The target is the Rieske iron-sulfur subunit of the cytochrome bc1 complex from an Actinomycetes bacterium.

Target sequence: MGITRRYLLRTGWKIGGGMLALLAGWTSWELLRPLTVAGASGKMKLGSPANYKAGTATFVNQGRLWVSNADGHLFALSQKCPHLGCRVPFCESSGRFECPCHGSVFDIAGEWISGPSPRGMDQHPLTVENDVLIVDTSQKINGPDHGAVAFLTDSKGPACAGNG

Starting nanobody, numbered sequentially along the chain: EVQLVESGGGLVQPGGSLRLSCAASDYSFSEYSFGWYRQAPGKGREFVAAISYRGRTLYADSVKGRFTISRDNSKNTVYLQMNSLRAEDTAVYYCAARYYPSRPYSYWGQGTQVTVSS

All structures and binding effects here come from computed models of the complex, not from measurements.

The first design made the replacement R56K in the binder's CDR2, where arginine lay against target L152 and formed a salt bridge with target D154. Computed binding went up, and this design became the current lead. Lysine kept both contacts, while binder R54 gained a hydrogen bond to the backbone of target A150. The nearly unchanged contacts leave the benefit largely unexplained.

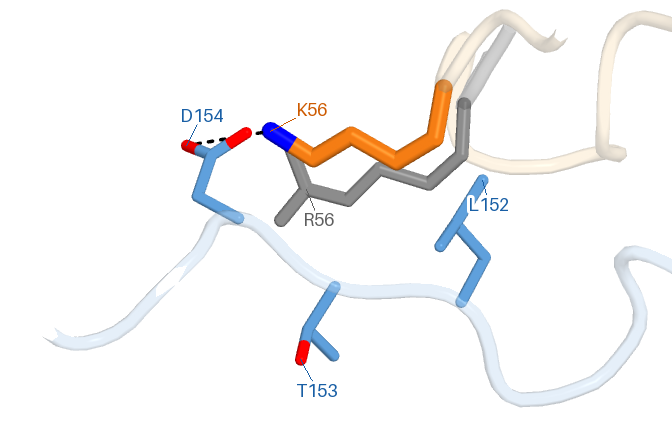
R56K beside target L152, T153 and D154, with the old side chain gray, the new one orange and target residues blue. These views use one predicted model apiece and draw its polar contacts as dashes; only those that persist from model to model count as bonds in the text.

I51Y/Y59D/P101K changed two CDR2 residues that only grazed the target and a CDR3 proline that rested on target A150 and F151. Predicted binding was much weaker. The nanobody shifted, K101 lay against target H73, and binder A50 and S52 lost their packing with target V149. That nonpolar loss may have outweighed new contacts from binder Y53 and R54.

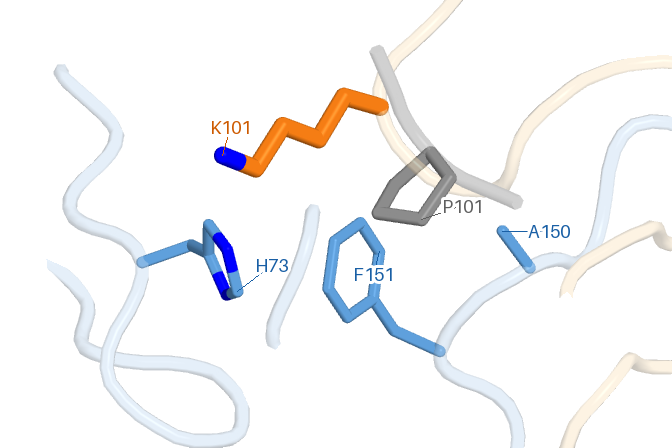
P101K with target H73, A150 and F151.

A50F/R54I/L58V altered three CDR2 contacts: A50 with target G147 and V149, R54 with the target A150 backbone, and L58 with target W112, I113 and V149. The combination was predicted to be very damaging. No reliable binding arrangement emerged, so crowding by the bulky phenylalanine is only one possible cause.

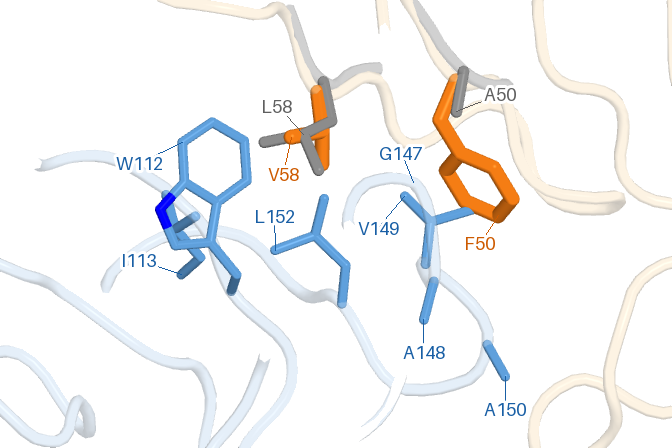
L58V and A50F overlaid on the lead's pose, near target W112, I113, G147 and V149.

R54L/L58T/Y59M again replaced binder R54 and L58, together with Y59, which brushed target W112 and I113. Computed binding fell sharply, and the nanobody could not be placed with confidence. Threonine may cover a nonpolar patch less well than leucine, but its effect was not isolated.

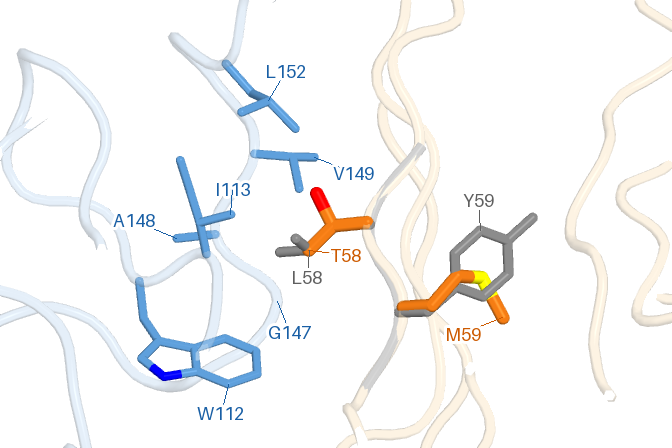
L58T and Y59M overlaid on the lead's pose, near target W112, I113 and V149.

In S52G/Y100N, the replaced serine had sat against target V149, and the CDR3 tyrosine had just reached target H73. This design was expected to be a much weaker binder. G52 hardly met V149, N100 had no lasting contact, and binder R54 lost its backbone hydrogen bond. Glycine may have both removed packing and loosened CDR2, though N100 could share the blame.

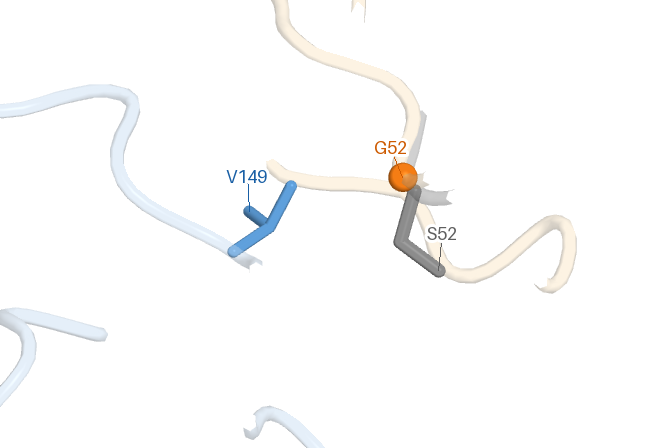
S52G beside target V149.

I51Y was then tried alone, replacing an isoleucine with only a glancing contact to target V149. It was predicted to impair binding. Tyrosine found no stable partner, although binder Y53 and R54 gained packing nearby. The contacts do not explain the loss; the larger ring may have disturbed the support for CDR2.

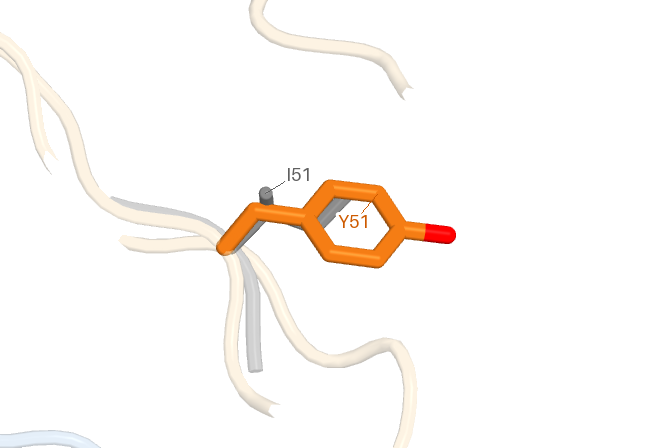
I51Y, with no target residue close enough to draw.

Y53V/L58Y changed a tyrosine at the edge of target A150 and the leucine covering target W112, I113 and V149. Predicted binding was far weaker than for the current lead, still the R56K design. The complex was too uncertain to read contacts from. A rigid ring may fit poorly at position 58, but the loss of Y53 could also matter.

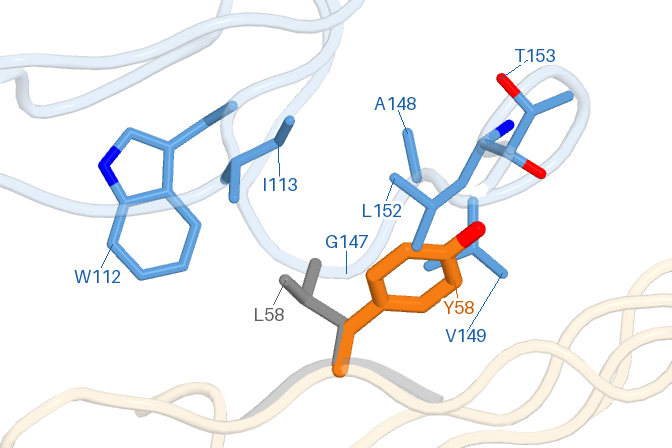
L58Y overlaid on the lead's pose, near target W112, I113, V149 and L152.

Y100L removed the CDR3 ring that lightly touched target H73. The replacement was predicted to be tolerated, but was not kept. Leucine made no persistent contact, suggesting that this position contributed little in that lead.

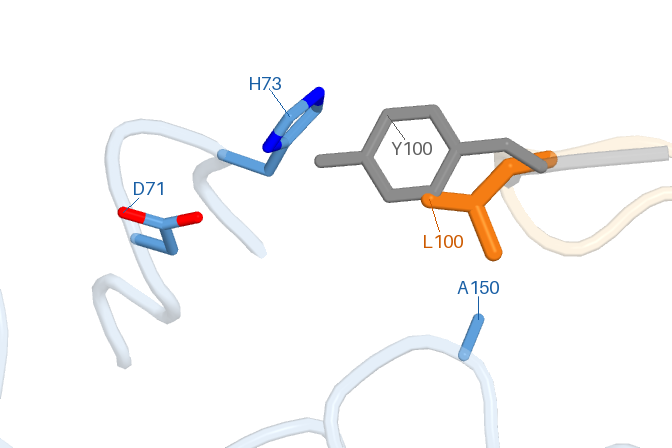
Y100L with target D71, H73 and A150.

S33Y/S52P/K56R replaced a CDR1 serine that skimmed target V149, the CDR2 serine packed against that same valine, and the lysine paired with target D154. Computed binding went down steeply, with no dependable model of the complex. Added bulk or a proline-constrained backbone near V149 could be responsible.

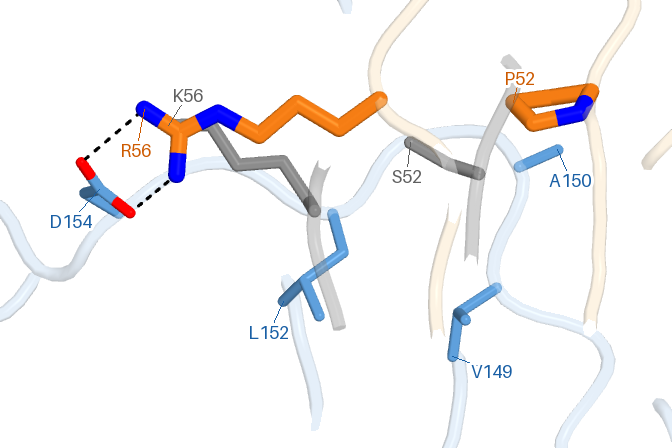
K56R and S52P with target V149, A150, L152 and D154.

R54W/K56L/L58K changed the binder residues that met the target's A150 backbone, its L152 and D154, and its W112 patch, respectively. Together they were predicted to impair binding severely, and the nanobody's position was unresolved. Leucine cannot form the salt bridge to D154, but no single replacement can be blamed.

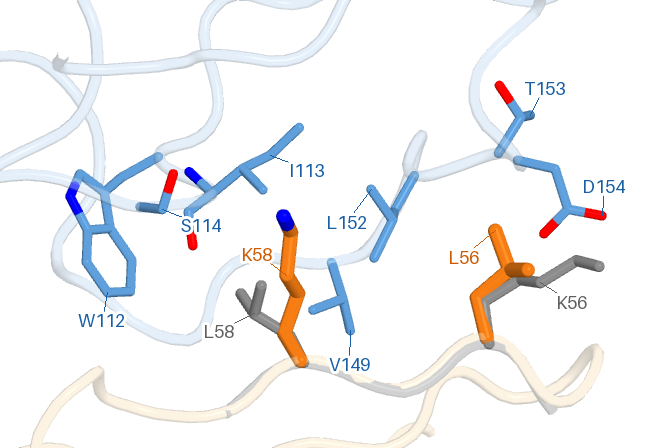
L58K and K56L overlaid on the lead's pose, near target W112, V149, L152 and D154.

S28T/P104E involved a CDR1 and a CDR3 residue, neither in regular contact with the target. The design was expected to be a stronger binder and became the current lead. The new residues also stayed off the target, but binder Y100 now lay against target A150 and F151, while binder R54 lost its bond to the A150 backbone. Removing proline may have let CDR3 settle differently, although S28T was not tested separately.

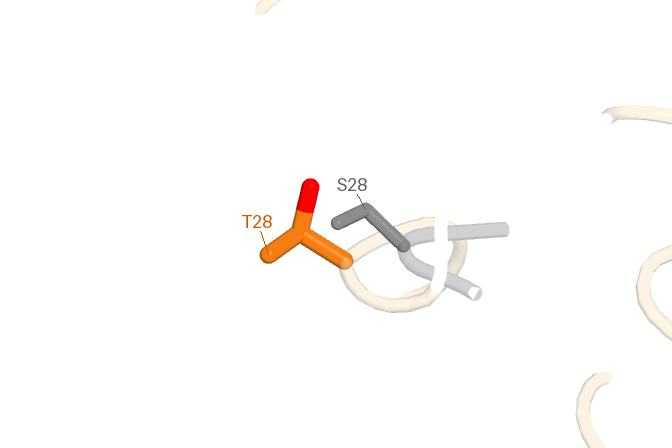
S28T, with no target residue close enough to draw.

Y59F/R98A/S102R replaced a CDR3 arginine that leaned on target A148, plus Y59 and S102, which grazed target W112 and A150, respectively. Predicted binding was much stronger, and all three replacements were carried forward. A98 had no steady contact, F59 and R102 remained peripheral, and binder K56 added packing against target D154. These small changes do not account for so large a gain; perhaps removing the long R98 side chain relieved crowding.

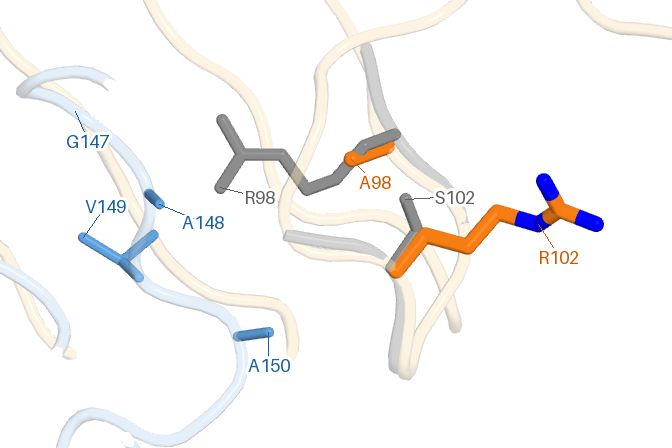
R98A and S102R with target G147, A148, V149 and A150.

The next design was R54K/Y100F. In the current lead, R54 formed a salt bridge with target D71, while Y100 hydrogen-bonded to D71 and lay against target H73, A150 and F151. Computed binding stayed about level, and the lead stood. Lysine preserved the salt bridge and phenylalanine the packing, suggesting that the tyrosine hydroxyl was dispensable.

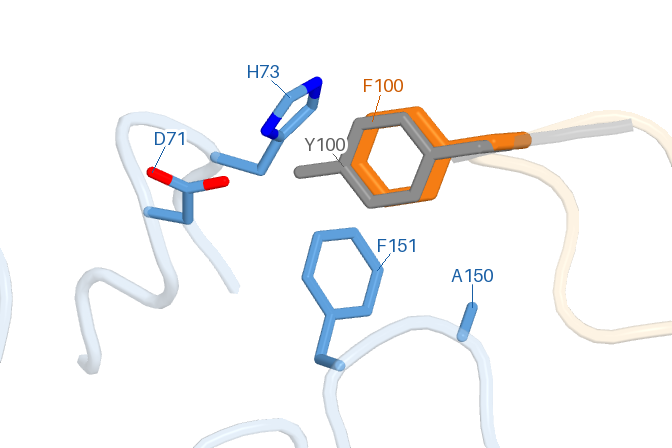
Y100F with target D71, H73, A150 and F151.

K56N removed the charge from the residue that contacted target L152 and paired with target D154. It was predicted to be tolerated, without displacing the lead. Asparagine kept the L152 contact and hydrogen-bonded to D154, so a neutral polar partner apparently sufficed there.

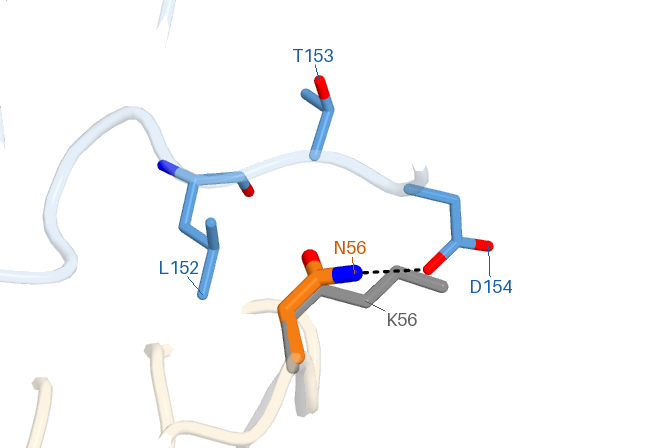
K56N with target L152, T153 and D154.

K56R/A98R/R103Y restored two starting arginines, one in place of the lysine at target D154 and one in place of an alanine clear of the target. It also replaced binder R103, which lay among target F75, E111, P144 and F151 and hydrogen-bonded to target Q123 and the A109 backbone. This design was expected to be a far weaker binder. R98 returned to target A148, and Y103 touched target E111, P144 and A148 but made neither hydrogen bond. Binder Y105 also lost its hold on target G147. Losing the R103 network is a plausible cause, though the restored arginines may have contributed.

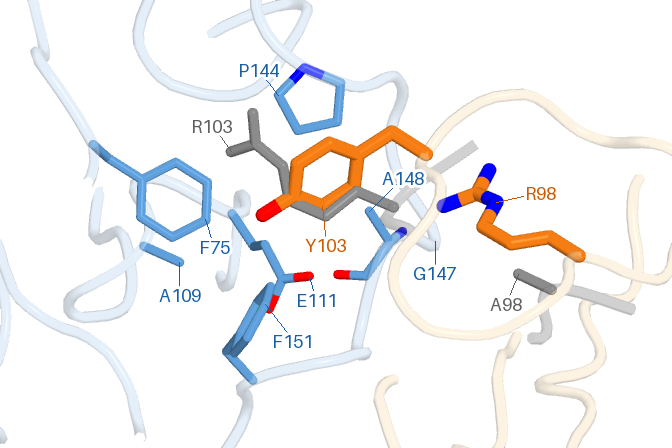
R103Y and A98R with target F75, A109, E111, P144, A148 and F151.

F59Y returned a hydroxyl to the ring that brushed target W112. Predicted binding was essentially unchanged, and F59 stayed. Tyrosine made no lasting contact, which suggests that the earlier gain from Y59F/R98A/S102R came from one or both CDR3 replacements.

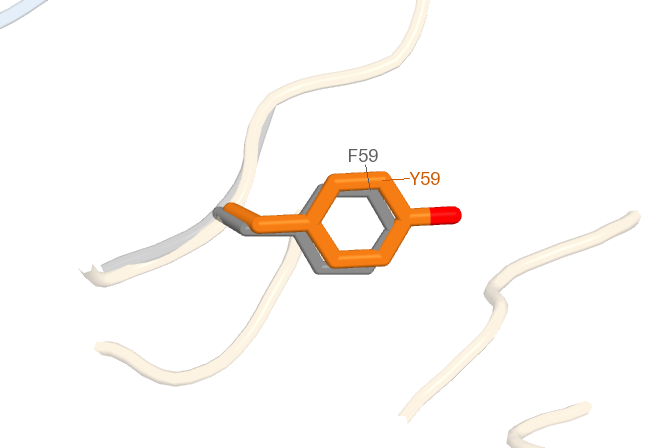
F59Y, with no target residue close enough to draw.

K56R/L58K changed the lysine at target L152 and D154 and the leucine on target W112, I113 and V149. The pair was predicted to be tolerated and was not adopted. R56 kept the salt bridge. K58 lay along target G147, V149 and L152 and hydrogen-bonded to the target backbone at W112, H146 and A148, while binder Y37 switched from target H146 to D145. Lysine's hydrocarbon stem and amino tip may together have compensated for the leucine.

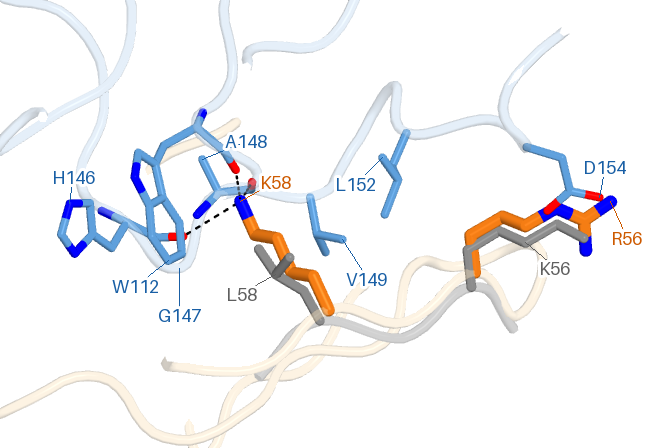
L58K and K56R with target W112, H146, A148, V149, L152 and D154.

Y53L/K56R/Y105N replaced Y53, in marginal contact with target D71 and A150, the lysine at target D154, and Y105, which rested on target G147 and hydrogen-bonded to its backbone. Computed binding dropped greatly. L53 packed against A150 and R56 kept the salt bridge, but N105 only skimmed target H146 and A148, and binder A50 lost its packing with target V149. Asparagine was probably too short to do the tyrosine's job, although that replacement was not isolated.

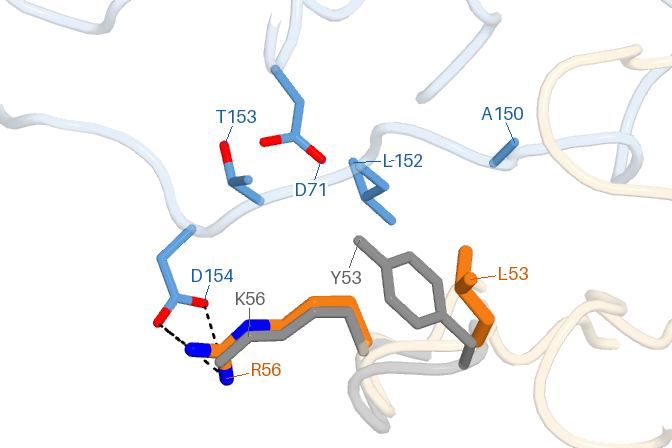
K56R and Y53L with target D71, A150, L152 and D154.

The best design overall was therefore S28T/R56K/Y59F/R98A/S102R/P104E, with a confidently modelled interface and much stronger predicted binding than the starting nanobody.

Final sequence: EVQLVESGGGLVQPGGSLRLSCAASDYTFSEYSFGWYRQAPGKGREFVAAISYRGKTLFADSVKGRFTISRDNSKNTVYLQMNSLRAEDTAVYYCAAAYYPRREYSYWGQGTQVTVSS

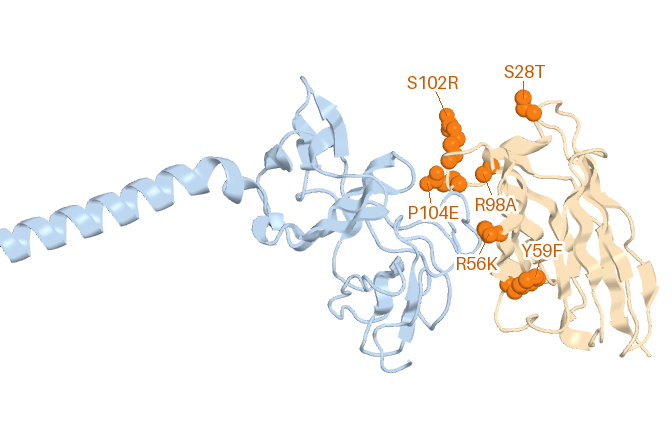
The final complex, with the target pale blue, the binder pale orange and side chains that differ from the start as orange spheres.

The predictions favor a binder that follows the target loop from H146 to D154 and covers neighboring W112 and I113. Binder F47, A50, S52 and L58 supplied packing around target W112, G147 and V149, while binder Y37 and Y105 hydrogen-bonded to the loop's backbone. In CDR3, the favored arrangement had a small residue at 98, an aromatic ring at 100 and proline at 101 against target H73 and F151, and arginine at 103 reaching target A109 and Q123.

At the target's acidic residues, the models accepted arginine or lysine at binder position 54, facing D71, and favored lysine or asparagine at 56, facing D154. Position 58 accommodated leucine or, alongside R56, lysine. The predictions argue against tyrosine at 51. With less certainty, because the replacements came in groups, they also disfavor bulk at 33 or 50, glycine or proline at 52, nonpolar residues at 54, short or aromatic residues at 58, and giving up P101, R103 or Y105.